The starting design is an 88-residue helical minibinder that lays its first two helices against an acyl carrier protein from Actinomycetes.

Target sequence: MKGSNVLEQEFTIDDLKRILLEGAGADEGVDLDGDILDTDFEELGYESLALLETGGRIEREFGVPLDDDVFNDNRTPRALVAAINATLKGLVDAA

Starting binder sequence: SEEEIIQAIKKEIAKELLENLKKEFLEILKKYPNEATYEKVMKFIKKVRKMIREGMKPGVTLEEFEEVIEKIEEELEELIEEVAEENQ

Predicted complex (target, then binder):
């Protein structure tokens, strides 16, 4: 682990930005450097199939089960990050 | 203009296709929740998104775009059959 501490499992806005780029790529019309926290994913240029791919990448990298409706229930990056972290905390507490 | 009308029609067609594909993929992944199926679906998603982007380019006719949609649908059926056979 970096330094002397074990990194705690946490999902960040930077993780989301990275994963969106890895899945959708550096698509034209996607501006992840702006103020995106409260912008609907579709307004950011991510349609439902892109979000399905993004969700799958998140599940695999973080070992977190995501509900089919996670992006419908959490329309913005801020809401999604919060929801994923709540799920991750539940998994750690149960272990 | 005519090009603007064609692009609007393409966008509506693509939106409907993408919604239908999402439903199909969710069903597949729920039915076969294993790594091999997941990888096949994700690879196909990337291919479909590329095919749609190429069909959306200016100069691609509506007829040519519809041929792209038909090909995607054919390959979806092939994916569904392949996944089902691999999970028997």
């Amino acid at each position: 682990m970096k330094g002397s501490n074990v990194l705690e499992q946490e999902f960040t806005i930077d993780d989301l930005k990275r994963i969106l780029l890895e899945g959708a790529g550096a698509d034209e019309g996607v501006d992840l450097d702006g103020d995106i926290l409260d912008t609907d994913f579709e307004e950011l240029g991510y349609e439902s199939l892109a979000l399905l791919e993004t969700g799958g990448r998140i599940e695999r990298e973080f070992g977190v089960p995501l509900d089919d409706d996670v992006f419908n229930d959490n329309r913005t990056p801020r809401a999604l990050v919060a929801a994923i972290n709540a799920t991750l905390k539940g998994l750690v507490d149960a272990a | 203009s005519e090009e603007e009308i064609i692009q609007a029609i393409k966008k509506e067609i693509a939106k409907e296709l993408l919604e239908n594909l999402k439903k199909e993929f969710l069903e597949i992944l729920k039915k076969y929740p294993n790594e091999a199926t997941y990888e096949k679906v994700m690879k196909f998603i990337k291919k479909v998104r590329k095919m749609i982007r190429e069909g959306m380019k200016p100069g691609v006719t509506l007829e040519e775009f519809e041929e792209v949609i038909e090909k995607i649908e054919e390959e979806l059926e092939e994916l569904i059959e392949e996944v089902a056979e691999e999970n028997q």

Binder residues L18, L21, F25, L26 and I45 cover a hydrophobic patch formed by target L49 and L52. Around it, binder K30, E35 and R49 form salt bridges with target D68, R60 and E47, respectively. All structures and effects on binding described here are computed, not measured. Each variant is made from the best design so far, called the reference, and compared with it. Residues belong to the binder unless marked as the target's.

## Variant 1: K22N/R49W

K22N/R49W ranks far below the starting design. In the reference, K22 on helix 1 rests on target S48, while R49 on helix 2 pairs with target E47. The variant cannot be placed reliably on the target, so losing that charge pair is only a possible cause.

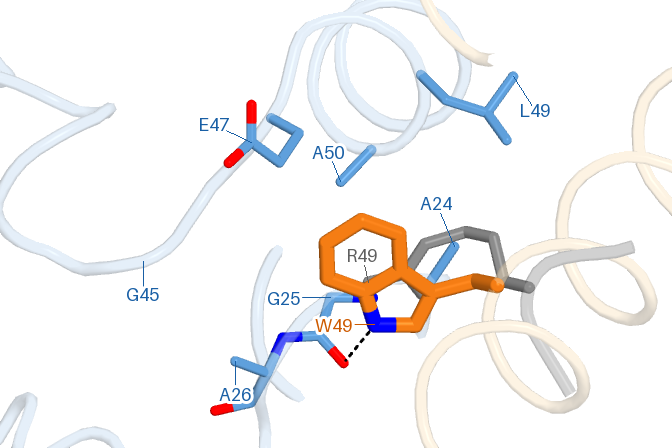
R49W beside target A24, E47, L49 and A50, with the old side chain in gray, the new one in orange and target residues in blue. Here and below, any dashes link polar atoms that lie close in one sampled model; a bond that most other predictions lack is treated as absent in the text.

## Variant 2: K46R

With K46R, predicted affinity increases. This helix 2 position stays near the like charge of target R57, but arginine's longer reach adds a salt bridge to target E53. R53 also picks up target E28, while I45 loses touch with target E53. This variant becomes the reference.

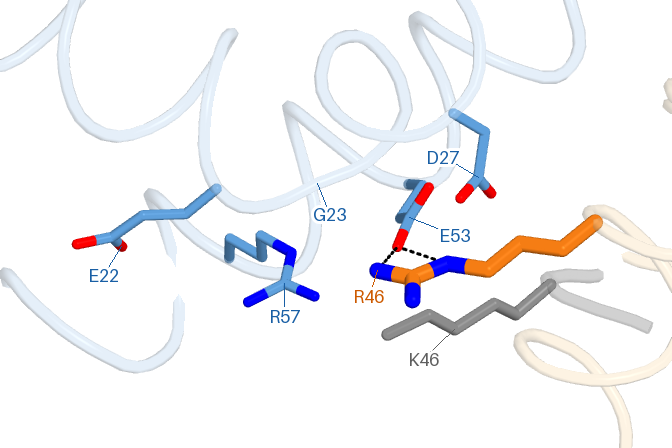
K46R with target D27, E53 and R57.

## Variant 3: F25Y/V68A

F25Y/V68A scores far below the reference and yields no trustworthy pose. F25 had rested on target L49 and L52, whereas V68 on helix 3 had no stable contact. Burying a hydroxyl against leucines could be costly, although the two mutations are not tested separately.

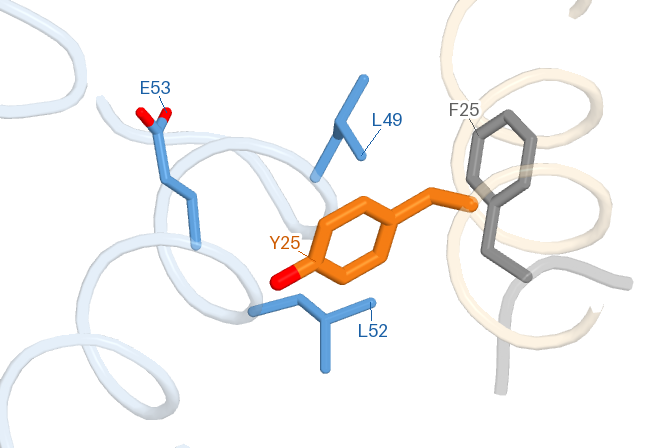
F25Y with target L49, L52 and E53.

## Variant 4: R46Y

R46Y ranks lower. Tyrosine gives up the salt bridge to target E53 and finds no lasting contact in exchange, suggesting that this site prefers a flexible cation to an aromatic ring.

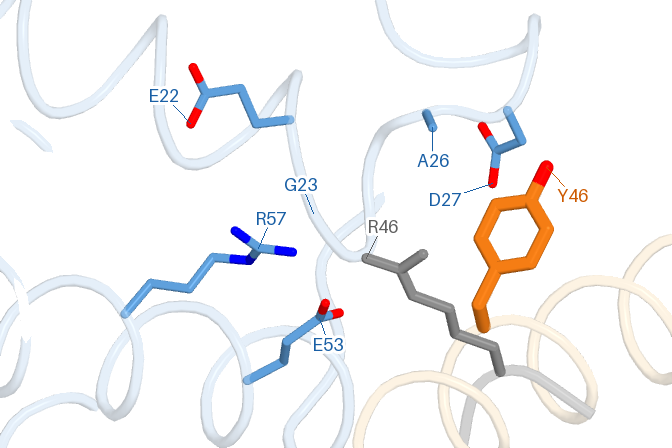
R46Y near target D27, E53 and R57.

## Variant 5: R49E

R49E is far inferior by the score. In the reference, R49 bridges to target E28 and E47 and lies against target A50. The variant has no dependable pose, but repulsion is a likely explanation when an acid is placed between acids.

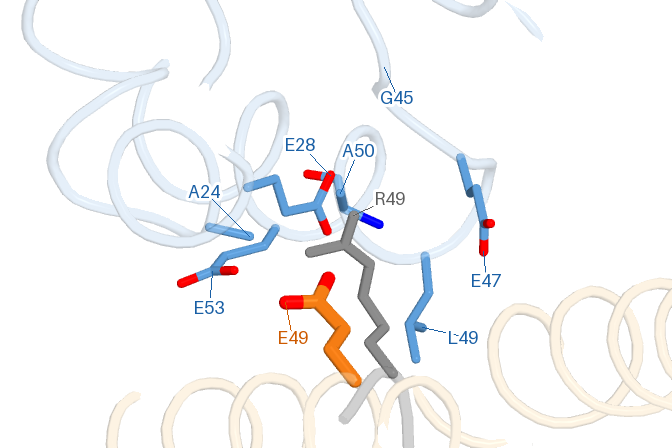
R49E among target E28, E47 and A50.

## Variant 6: Y38D/M42H

The modelled interface deteriorates with Y38D/M42H, both on helix 2. Position 38 trades packing against target R60 for a salt bridge to it, H42 keeps methionine's contact with target E53, and R53 loses target E28. An added charge pair evidently does not guarantee a gain, perhaps because both mutations remove nonpolar surface.

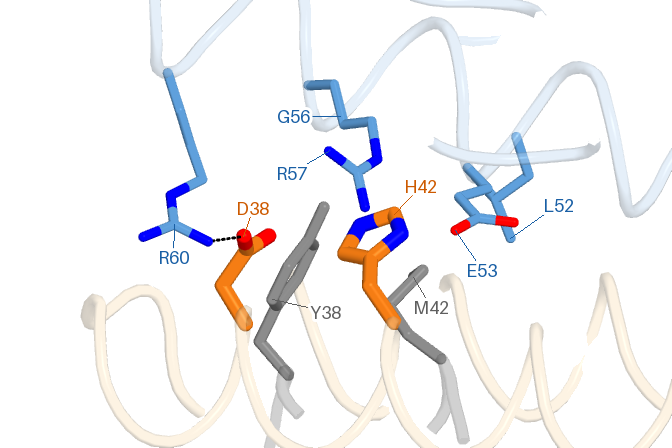
Y38D/M42H with target E53, G56 and R60.

## Variant 7: E35D

E35D leaves predicted affinity about the same. The shorter acid on helix 2 still pairs with target R60, so length seems to matter little here. The reference keeps E35.

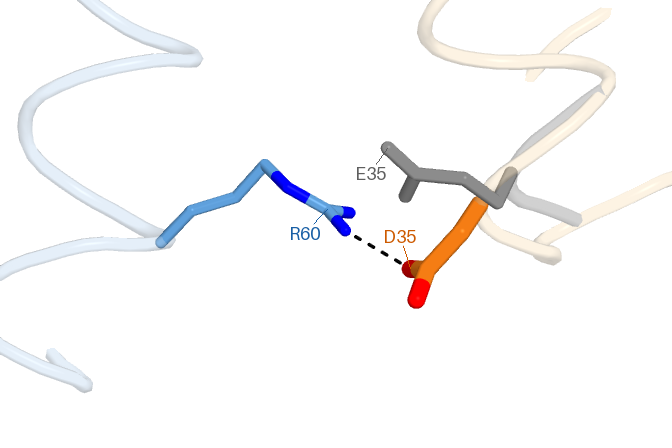
E35D beside target R60.

## Variant 8: L18V/R49M

L18V/R49M scores below the reference. The smaller V18 touches target L49 but no longer target E47. M49 also packs against target L49, yet cannot replace arginine's bridges to target E28 and E47. Although I45 regains target E53, R46 loses its bridge there and L21 slips off target L49. The cost may therefore involve both charge and packing.

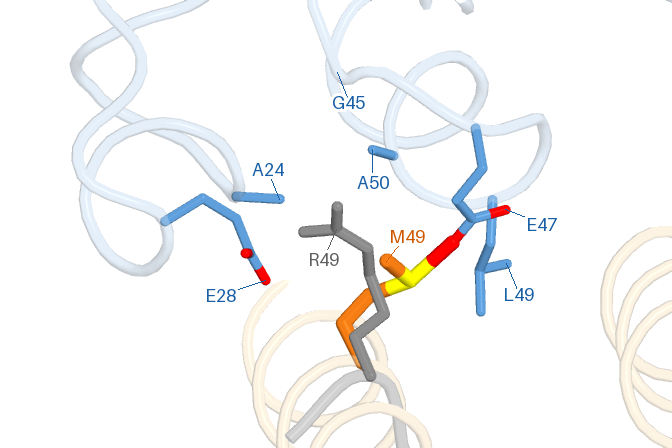
R49M with target E28, E47, L49 and A50.

## Variant 9: L18Q

L18Q ranks higher and is carried forward. Glutamine on helix 1 packs against target E47 and L49 just as leucine did, and R49 gains a contact with target L49. A polar amide plausibly suits this boundary between an acid and a leucine, though the contacts change too little to establish that.

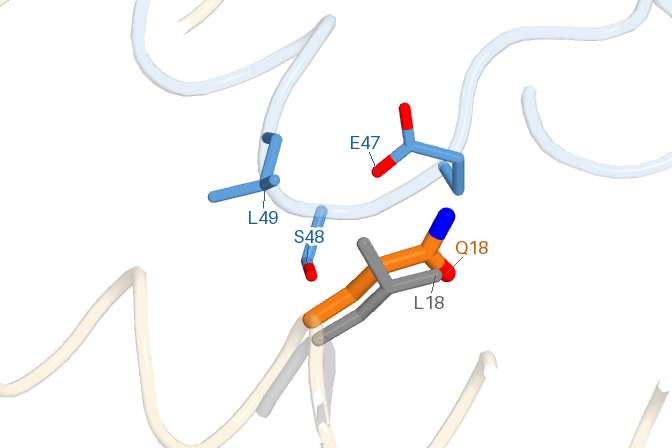
L18Q alongside target E47, S48 and L49.

## Variant 10: E19Y/R53N

Predicted affinity decreases with E19Y/R53N. E19 only grazes target S48, and tyrosine makes no persistent contact. On helix 2, R53 had a hydrogen bond to the backbone of target D27 and a salt bridge to target E28. The shorter, neutral asparagine manages only a hydrogen bond to the latter, which may account for the decline.

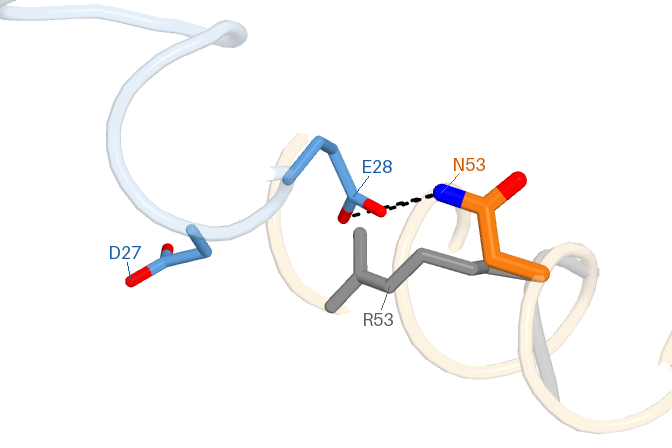
R53N with target D27 and E28.

## Variant 11: E19D

E19D ranks about level with the reference. Aspartate turns a glancing contact with target S48 into a hydrogen bond, while R46 loses one to the backbone of target G23. These changes may cancel, and the mutation is not kept.

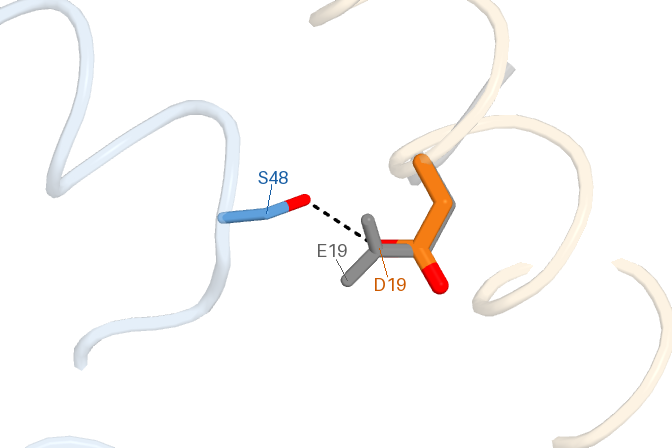
E19D next to target S48.

## Variant 12: K22A/I45V

With K22A/I45V, the modelled interface improves. The long lysine had merely brushed its target neighbours, whereas alanine packs against target S48. V45 keeps target L49 but releases target L52, which M42 now contacts. V48 also reaches target L49, and K15 pairs with target E42. Smaller side chains may let the helices settle more snugly, and both enter the reference.

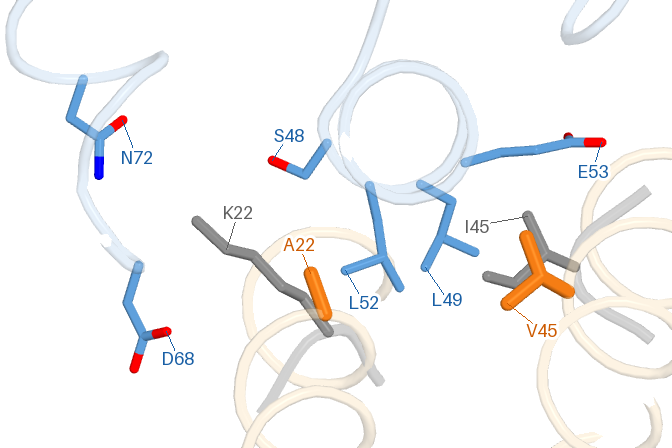
K22A/I45V with target S48, L49 and L52.

## Variant 13: A14S/A22Y

A14S/A22Y is superior by the score. Y22 retains the contact with target S48, extends onto target L52 and hydrogen-bonds to the backbone of target D68. S14 lightly touches target E47, where alanine had no regular contact. Nearby, K11 bridges to target E47, and Q18 hydrogen-bonds to that acid and to the backbone of target L49. Tyrosine looks like the larger contributor, but its effect is not isolated. Both mutations are kept.

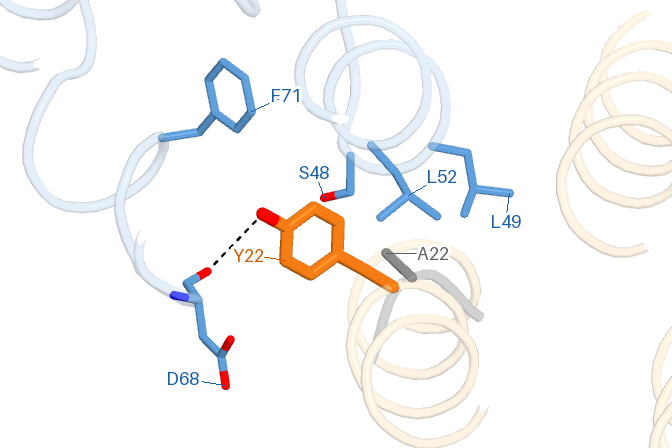
A22Y with target S48, L52, D68 and F71.

## Variant 14: R53E

R53E scores about the same as the reference, which keeps R53. The bridge to target E28 disappears, as does that between K11 and target E47, while K15 adds packing against target E42. The lost charge pairs seem dispensable in this setting.

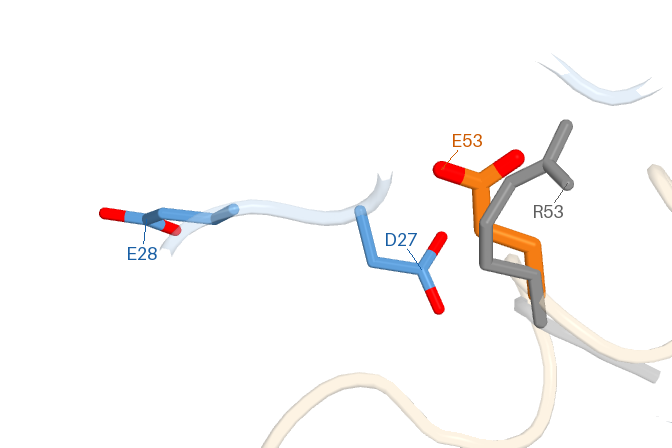
R53E near target D27 and E28.

## Variant 15: Y22F/R46H

Predicted affinity decreases sharply with Y22F/R46H. Phenylalanine preserves the packing on target S48 and L52 but lacks the hydroxyl that bonds to the backbone of target D68. H46 replaces the salt bridge to target E53 with a hydrogen bond, and V45 loses target L49. Either mutation, or both, could be responsible.

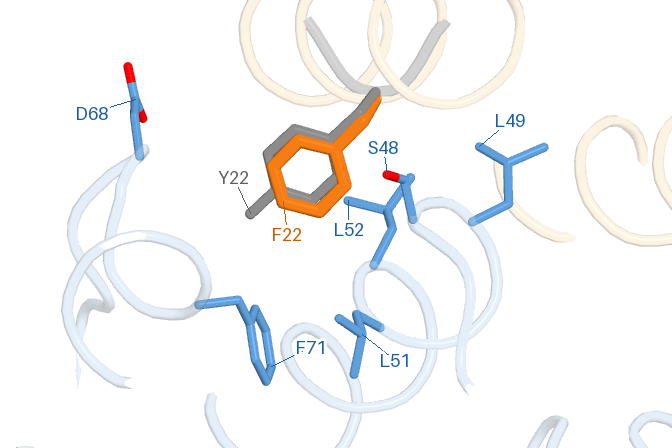
Y22F with target S48, L52 and D68.

## Variant 16: L26D/E35Y

L26D/E35Y ranks far lower. L26 on helix 1 had packed against target L52 and D68; aspartate abandons the leucine and sets a negative charge beside the acid. Y35 still touches target R60 but cannot form a salt bridge. Both changes look electrostatically unfavorable.

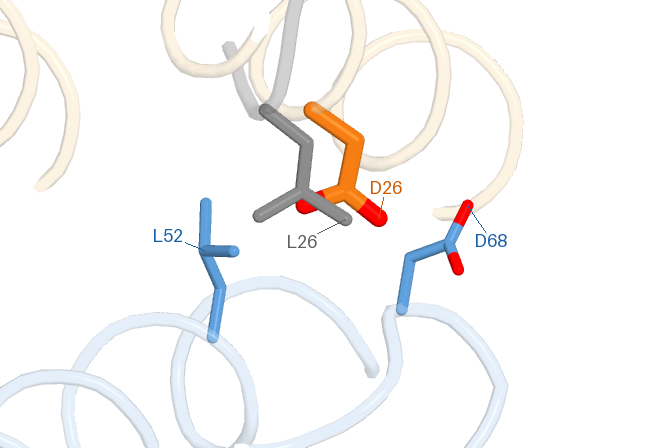
L26D beside target L52 and D68.

## Variant 17: R46K

R46K makes little difference to predicted affinity, and R46 stays. Lysine packs against target E53 without the salt bridge, V45 gains contact with that residue, and Y38 loses target G56. Arginine's earlier advantage thus seems to depend on the surrounding residues.

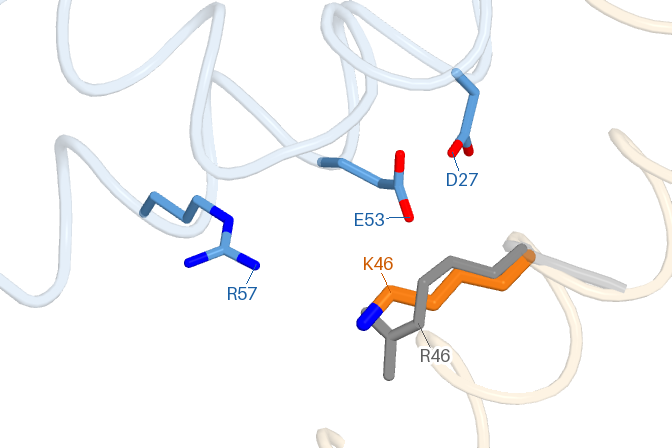
R46K with target D27, E53 and R57.

## Variant 18: K15N/Y22F

The modelled interface deteriorates markedly with K15N/Y22F. N15 scarcely reaches target E42, lysine's former salt-bridge partner, and K11 loses target E47. F22 again keeps its packing without the bond to the backbone of target D68. The large drops in both Y22F variants point to the hydroxyl, though each carries a second mutation.

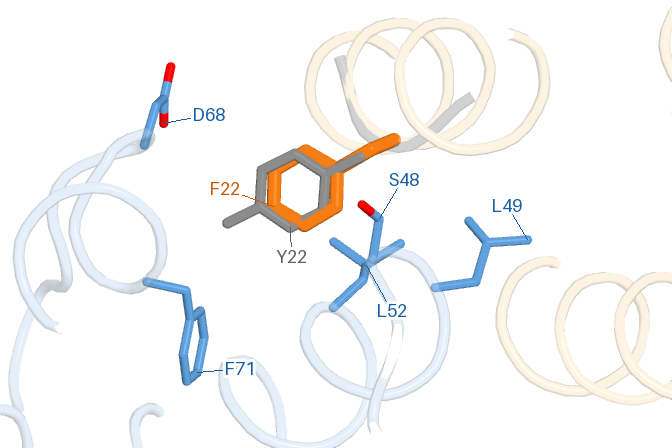
Y22F among target S48, L49, L52, D68 and F71.

## Variant 19: L21D

L21D is inferior by the score. Leucine on helix 1 had packed against target L49, which aspartate hardly touches, and the bridge from K11 to target E47 is lost. A short, charged side chain is probably a poor cover for this hydrophobic surface.

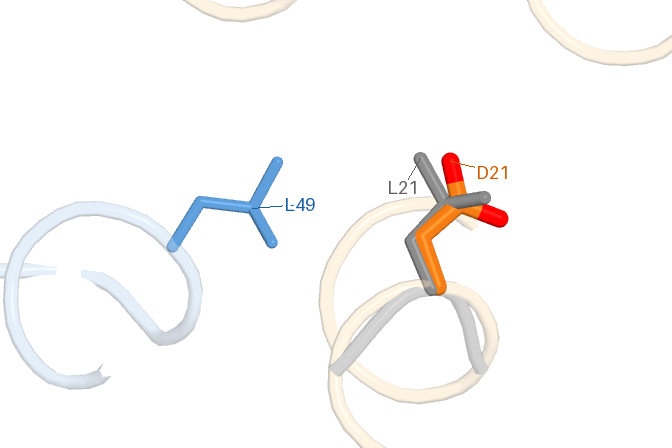
L21D beside target L49.

## The resulting design

The best design is variant 13, which carries A14S/L18Q/K22Y/I45V/K46R. It ranks far above the starting design, and its interface is predicted with confidence.

Final binder sequence: SEEEIIQAIKKEISKELQENLYKEFLEILKKYPNEATYEKVMKFVRKVRKMIREGMKPGVTLEEFEEVIEKIEEELEELIEEVAEENQ

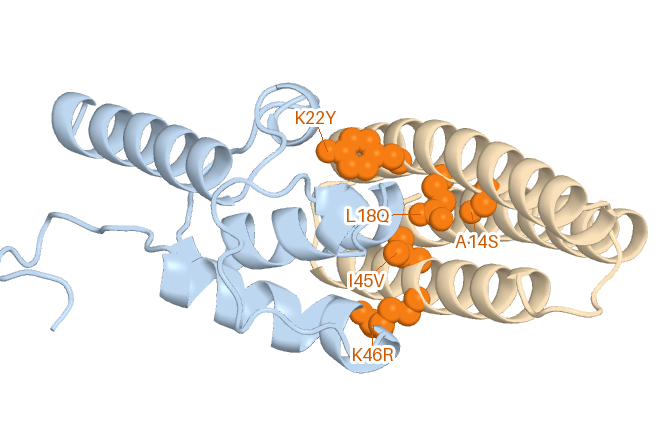
The final complex, with the target in pale blue, the binder in pale orange and side chains that differ from the start as orange spheres.

## What this target wants

The predictions favor a nonpolar center over target L49 and L52, supplied by L21, F25, L26, M42, V45 and V48. At its edge, they favor side chains that both pack and hydrogen-bond: glutamine at 18, beside target E47, and tyrosine at 22, reaching the backbone of target D68.

Around that center, the preferred design matches the target's charges. R49 faces an acidic region, pairing with target D27 and E28 in the final model, and every variant that replaces it ranks lower. Position 46 suits arginine or, in the final setting, lysine near target E53. K15 and K30 meet target E42 and D68, while either acid at 35 joins Y38 against target R60. Position 53 is more forgiving.

The predictions argue against acids at 21 and 49 and against tyrosine at 46. With less certainty, because the evidence comes from paired mutations, they also discourage an acid at 26, more polar residues at 25, 38 and 42, and removal of the hydroxyl from Y22.